Engineer: A phenylalanine on a target helix stands out at this site, with several binder side chains gathered around it. The target is Hsp90 from an Oscillospiraceae bacterium, possibly just one domain, and the binder is an 82-residue minibinder.

Target: MTAEKKNELVQAVLDAPSACPEFKECAKAYLEANEADKAEKAKILIAEAKEDISPIDGTIEFFASDMGKSFFGEEIAAQKLAHAKEIKAQGALYCDCPGCTAAKALIDNEEEFLA

Starting binder: GEERKRRRLIEPILLLLREALESEKYRNSNEVKEIYRFVKERGERMSFEELEEEFYEVFRRYFPDKGQSHLFIMFLEHLKNQ

Predicted structure:
Amino acid sequence: MTAEKKNELVQAVLDAPSACPEFKECAKAYLEANEADKAEKAKILIAEAKEDISPIDGTIEFFASDMGKSFFGEEIAAQKLAHAKEIKAQGALYCDCPGCTAAKALIDNEEEFLA
Amino acid sequence: GEERKRRRLIEPILLLLREALESEKYRNSNEVKEIYRFVKERGERMSFEELEEEFYEVFRRYFPDKGQSHLFIMFLEHLKNQ
């Protein structure tokens, strides 16, 4: 994987509205690091991606819950629940929000990203 | 307006704190009880920015499953776009 491709994967984290501050901080630290430090920052970023990614069953549980309904209202919570169930039926293992999409891209390419 | 956004965030914060107090880990936490009382008594006088920070700190401290972070950030973005 080229350095340019690695930076594209990391930039997707910064561009994801749903990525948490800690995930974005790790992504920024990687992009700002000099070459000597990038390897360490890459490992930290992968670890954060693995901690932050939302398994699809957890996403379904949240939008079906009283908390999810209270946060989003019943109509929007039901729409998000239906979507989560649909993508699970299609084989998705994780939420498909921008933050989880960016995290999955890093996790799926971990070996090449760390190389 | 701003008052509507504040009310829309105060109740979620209180809900997170009640969930923590119902859990085995925080059921007897004086810290969580004091934060709940503080937000209940003072939340309507806090700015939206102060409440947003409080919401995230409560989540981060008492709901350590980071896999839920994206969902909570999605909620904050939802409120900002109302």

Analyst: That is target Phe71, which forms a hydrophobic patch with Phe62, Met67 and Phe72. Nearby lie acidic Glu22, Glu48 and Glu51. All structures and outcomes here are computed, not measured.

Engineer: Does a variant with lysine in place of binder Pro12, tyrosine in place of Leu16 and leucine in place of Ile73 bind less well than the start?

Analyst: Yes, far less well, as predicted. The new residues keep the old partners, and the lysine adds a hydrogen bond to target Ser70's backbone. But binder helix 4 loses its backbone bond to target Glu51 and contacts with Met67 and Lys80. No single substitution can be blamed.

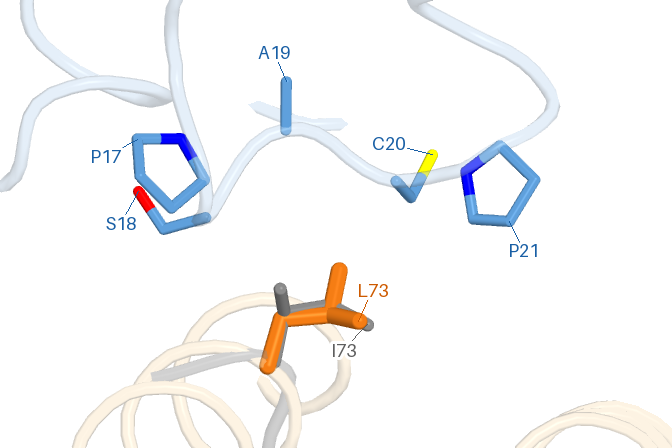
Leucine in place of Ile73 near target Ser18 and Cys20, with the old side chain gray, the new orange and target residues blue. Dashes in these pictures mark polar contacts in a single prediction; the description keeps to bonds found in a majority of the models.

Engineer: Do serine in place of Gly67, serine in place of His70 and phenylalanine in place of His78, all on helix 4, favour binding?

Analyst: They strongly disfavour it in the prediction, which finds no reliable placement. The originals touch target Glu51 and Ser54, Cys97 and Cys100, and Phe72, respectively. Which change matters is unclear.

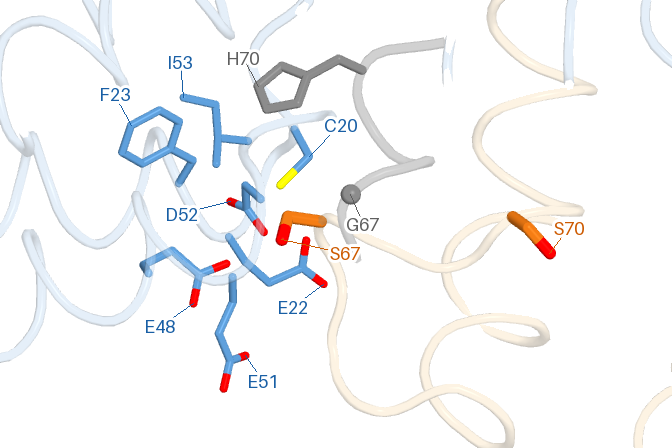
Serines in place of Gly67 and His70, overlaid on the earlier pose near target Glu51 and Asp52.

Engineer: With isoleucine in place of Leu16, isoleucine in place of Phe55 and leucine in place of Met74, which way would binding move?

Analyst: Sharply downward, the model suggests, with docking left uncertain. Binder Leu16 and Phe55 normally meet target Phe71, and Met74 reaches target Phe72, Lys80 and Cys97. Staying hydrophobic is apparently not enough.

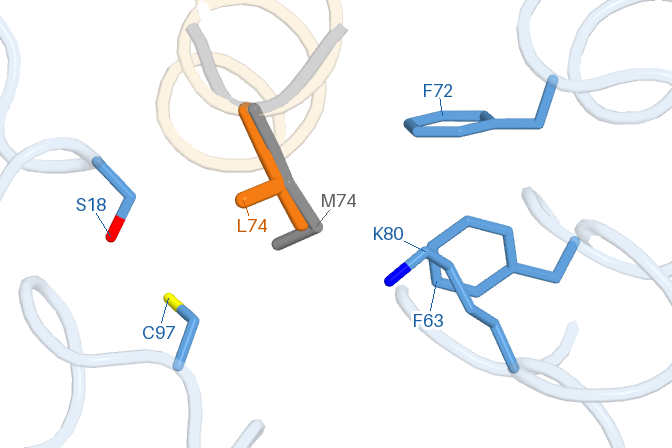
Leucine in place of Met74 near target Phe72, Lys80 and Cys97.

Engineer: Were the binder to carry asparagine in place of its Phe72, how would it fare?

Analyst: Far worse by prediction, without a dependable pose. The ring lies against target Phe62, Met67 and Phe71, and a small polar amide probably cannot cover that oily surface.

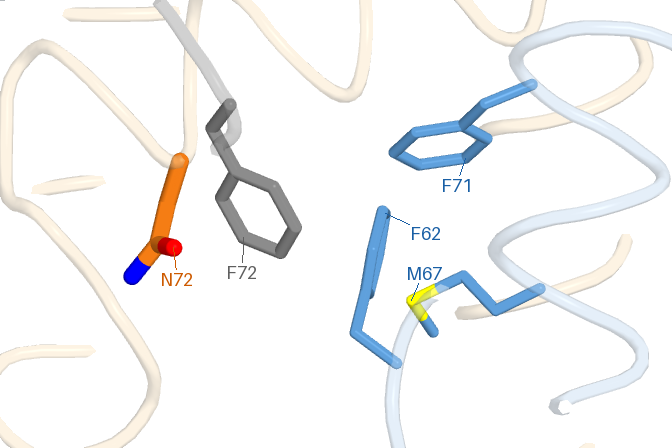
Asparagine in place of binder Phe72, overlaid on the earlier pose beside target Phe62, Met67 and Phe71.

Engineer: How would you describe the impact of serine in place of Gly67 alone?

Analyst: Positive, as computed, so this becomes the running best. The backbone hydrogen bonds to target Glu51 and Ser54 persist, and the contacts don't explain the gain. Serine may steady a backbone that glycine leaves flexible.

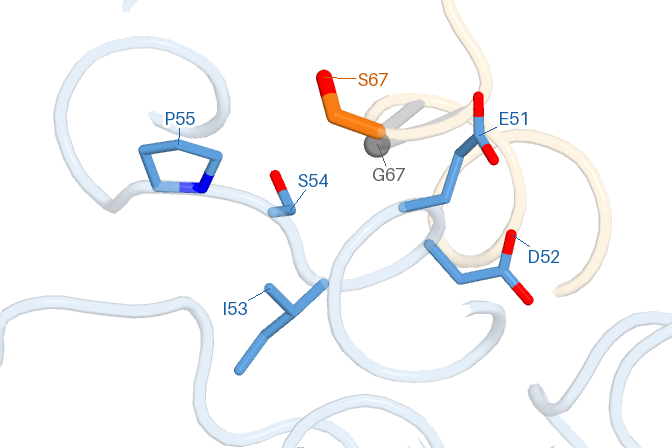
Serine in place of Gly67 beside target Glu51 and Ser54.

Engineer: With glutamine in place of Leu16, phenylalanine in place of Tyr56 and isoleucine in place of Met74, is binding more or less avid?

Analyst: Much less avid, by prediction, and no convincing complex forms. Binder position 16 turns polar against target Met67 and Phe71, position 56 loses the hydroxyl available to target Glu22, and position 74 shortens beside Lys80. Any could contribute.

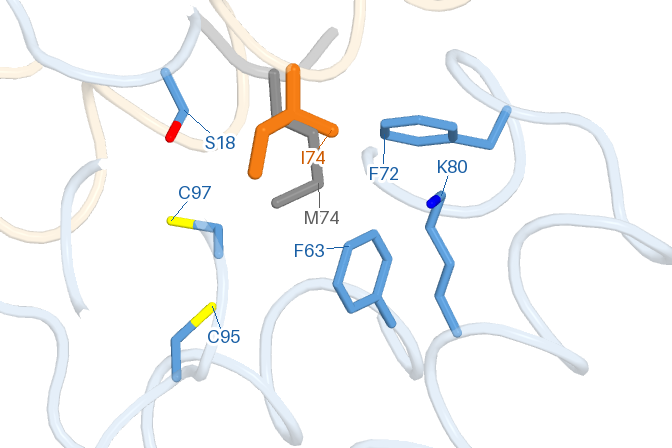
Isoleucine in place of Met74 near target Lys80 and Cys97.

Engineer: Does the variant with serine in place of His70, glutamate in place of Ile73 and phenylalanine in place of His78 trail the running best?

Analyst: Yes, by a wide predicted margin, with its position unresolved. A charge where isoleucine meets target Ser18 and Cys20 may be costly, but both histidine contacts are altered too.

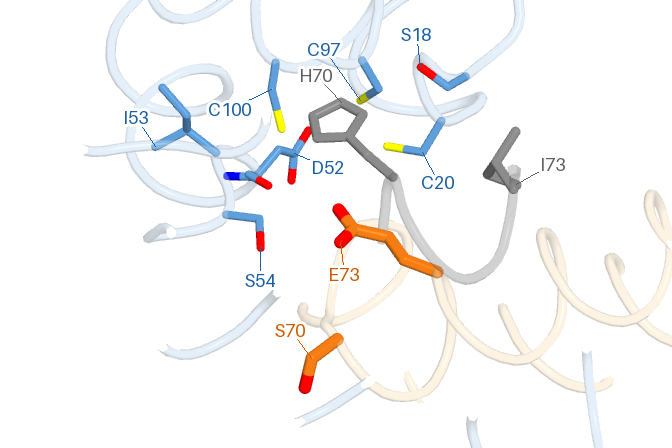
Serine in place of His70 and glutamate in place of Ile73, overlaid on the earlier pose near target Ser18, Cys20 and Cys97.

Engineer: Comment on asparagine in place of Glu19, asparagine in place of Phe72 and tyrosine in place of Phe75.

Analyst: The set is predicted to disfavour binding heavily. Binder Asn19 meets target Met67, and Tyr75 retains both of its phenylalanine partners. Binder Asn72, however, leaves target Phe62 and Met67 and only grazes Phe71, consistent with its poor showing alone.

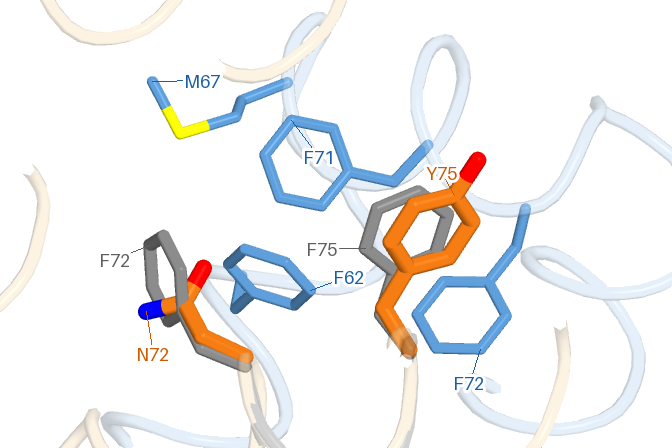
Tyrosine in place of Phe75 and asparagine in place of binder Phe72 near target Phe62, Met67, Phe71 and Phe72.

Engineer: If the running best acquires lysine in place of Glu19, phenylalanine in place of Leu71 and tyrosine in place of Glu77, where does binding go?

Analyst: It stays about flat in the model, so none is kept. The new phenylalanine covers target Thr59, Phe62 and Phe63 as leucine does, the tyrosine stays on target Pro17, and the lysine leans on Met67. Binder Ile73 gains target Pro21, while binder Phe72 loses Phe62.

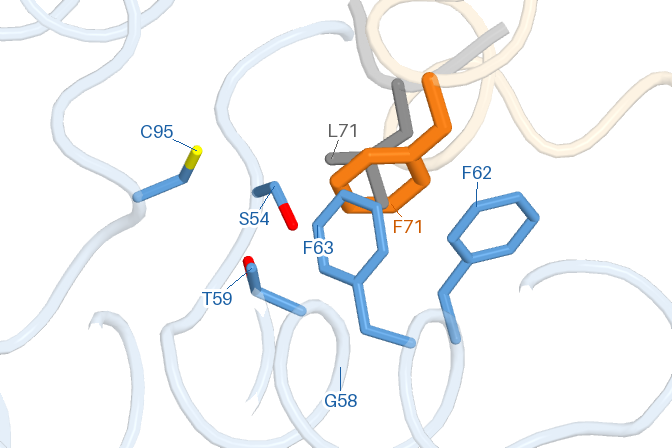
Phenylalanine in place of Leu71 beside target Thr59, Phe62 and Phe63.

Engineer: How would tryptophan in place of Ser67, valine in place of Gln68 and asparagine in place of Ile73 fare?

Analyst: Far worse, going by the prediction, which cannot settle on a pose. Tryptophan may crowd the close backbone approach to target Glu51 and Ser54. The other changes, facing target Gly58 and Cys20, cloud that inference.

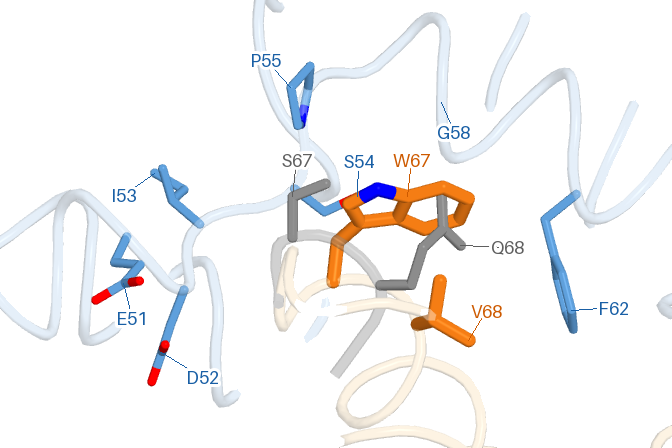
Tryptophan in place of Ser67 and valine in place of Gln68 near target Glu51, Ser54 and Gly58.

Engineer: What is the impact of leucine in place of Phe55, on helix 3?

Analyst: Strongly negative, as modelled. Leucine has no lasting hold on target Phe71. Binder Arg8 also loses its hydrogen bond to that residue's backbone, and binder Leu15 and Phe72 slip off target Met67 and Phe62. The ring seems to brace the surrounding cluster.

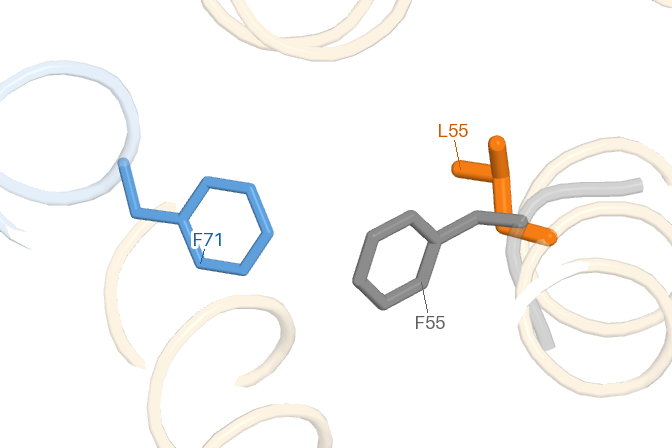
Leucine in place of Phe55 beside target Phe71.

Engineer: Does isoleucine in place of Ser69 make binding more or less avid?

Analyst: About equally avid by prediction, so it is not kept. Isoleucine retains target Cys20 and adds Asp52, while binder Lys66 gains a salt bridge to Asp52. Extra contacts need not bring an advantage.

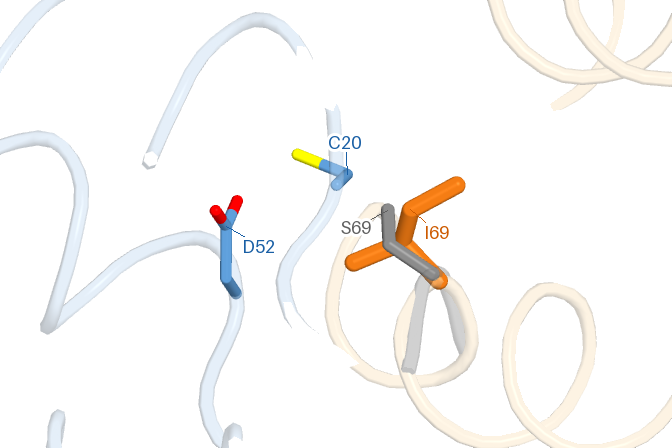
Isoleucine in place of Ser69 near target Cys20 and Asp52.

Engineer: Do glutamine in place of Glu19, valine in place of Phe55 and tyrosine in place of Gln68 weaken binding?

Analyst: Yes, greatly, according to the model, and no trustworthy pose emerges. Binder Glu19 and Gln68 only brush the target, so removing the ring that meets target Phe71 is the likeliest cause, though added bulk at 68 could matter.

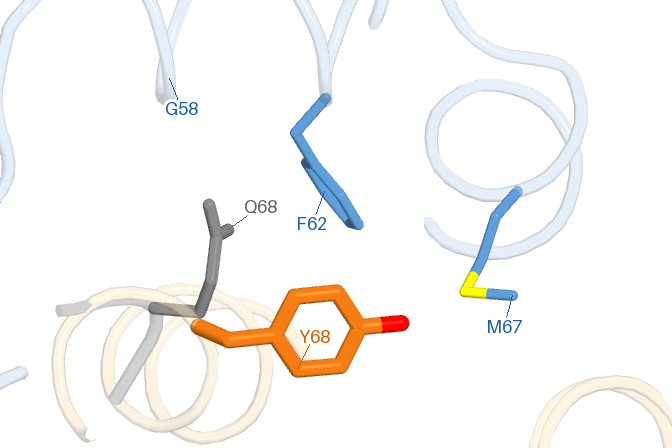
Tyrosine in place of Gln68 near target Gly58 and Phe62.

Engineer: Do threonine in place of Leu15, lysine in place of Tyr36 and serine in place of His70 favour binding?

Analyst: They are expected to disfavour it severely. The threonine lets go of target Met67, and binder Arg8, Pro12 and Leu16 lose contacts too, suggesting that helix 1 loosens. The serine only skims target Cys97 and Cys100. Position 36 has no stable target contact either way.

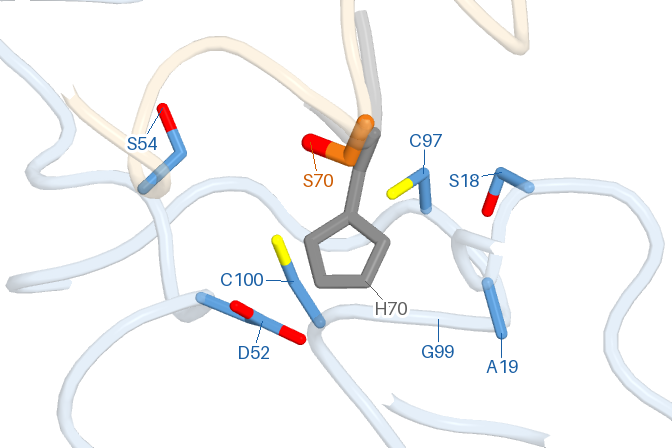
Serine in place of His70 near target Ser18, Ser54, Cys97 and Cys100.

Engineer: Given arginine in place of Ser69, serine in place of His70 and arginine in place of Leu71, which way would binding move?

Analyst: Upward, the prediction says, and all three carry forward. Binder Arg69 keeps target Cys20 and adds a salt bridge to Glu22. Binder Arg71 trades packing on target Thr59 and Phe63 for hydrogen bonds to Ser54 and the Gly58 backbone, while retaining Phe62. These polar links may outweigh the lighter contact at 70. Credit is shared, but serine there is evidently tolerable in this company.

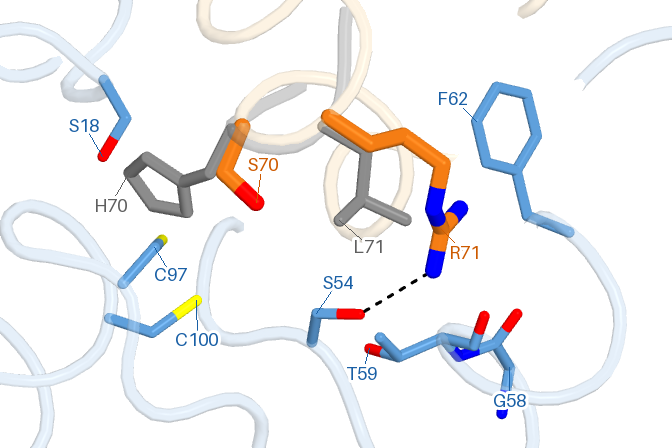
Serine in place of His70 and arginine in place of Leu71 near target Ser54, Gly58, Phe62 and Cys97.

Engineer: How would methionine in place of Ile73, glutamine in place of Met74 and aspartate in place of Glu77 fare?

Analyst: Better, as predicted, giving a new running best. Flexible methionine adds target Pro21 to Ser18 and Cys20, which may help. Glutamine keeps only target Cys97, aspartate stays on Pro17, and binder Tyr56 loses its hydrogen bond to Glu22. The contacts don't fully explain the gain.

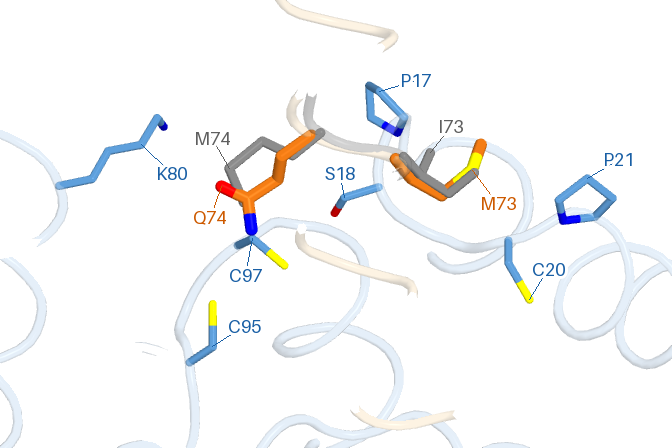
Methionine in place of Ile73 and glutamine in place of Met74 near target Ser18, Cys20, Pro21 and Cys97.

Engineer: What is the impact of methionine in place of Arg71?

Analyst: Negligible in the model, so arginine stays. Methionine gives up the hydrogen bonds but lies against target Thr59, Phe62 and Phe63, and binder Phe72 regains Phe62 and Met67. Packing apparently compensates.

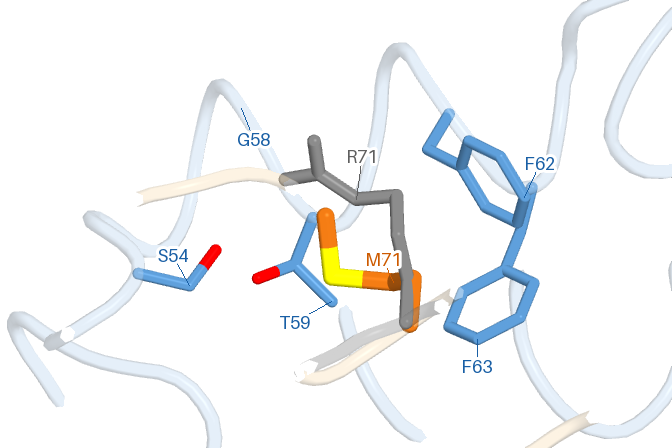
Methionine in place of Arg71 beside target Thr59, Phe62 and Phe63.

Engineer: With phenylalanine in place of Arg71, is binding more or less avid?

Analyst: About equally avid, as computed, so arginine again stays. The ring spreads across target Ser54, Gly58, Thr59, Phe62 and Phe63, and binder Ser70 now hydrogen-bonds to Ser54. This position seems to accept either polar bonding or hydrophobic cover.

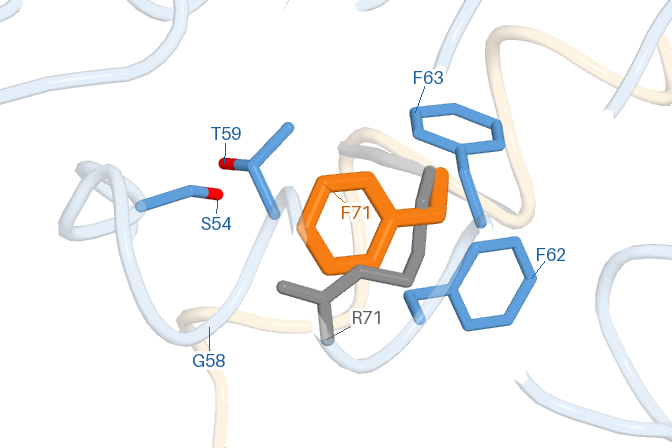
Phenylalanine in place of Arg71 beside target Ser54, Gly58, Thr59, Phe62 and Phe63.

Engineer: Which design is best overall?

Analyst: The one with Ser67, Arg69, Ser70, Arg71, Met73, Gln74 and Asp77, all on binder helix 4. It is predicted to bind far better than the start, with a confidently modelled interface.

Final binder: GEERKRRRLIEPILLLLREALESEKYRNSNEVKEIYRFVKERGERMSFEELEEEFYEVFRRYFPDKSQRSRFMQFLDHLKNQ

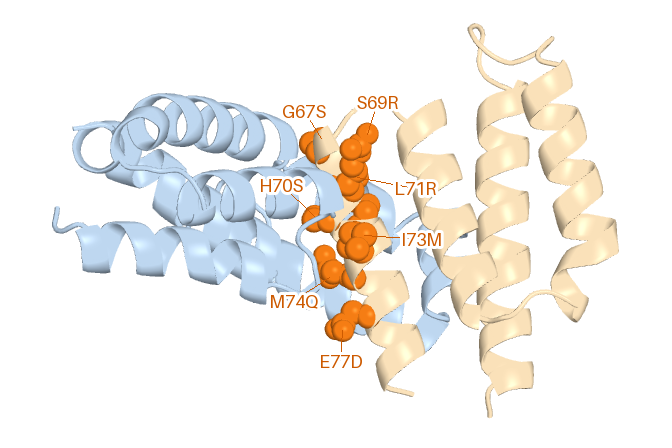
The final complex, with the target pale blue, the binder pale orange and side chains that differ from the start as orange spheres.

Engineer: What does this target want from a binder?

Analyst: The predictions favour aromatic rings at binder 55 and 72 against target Phe71, supported by Pro12, Leu15, Leu16 and Phe75. They favour serine at 67, where the backbone bonds to target Glu51 and Ser54, and fit with positive Lys66 and Arg69 facing the target's glutamates. Binder 71 accepts arginine, methionine or phenylalanine. Met73, Gln74 and Asp77 are favoured as a set along the target's loops.

They argue most clearly against shrinking Phe55 or putting a small polar residue at binder 72. More tentatively, since these changes come only in combinations, they discourage bulk at 67 and polar residues at 15, 16 and 73.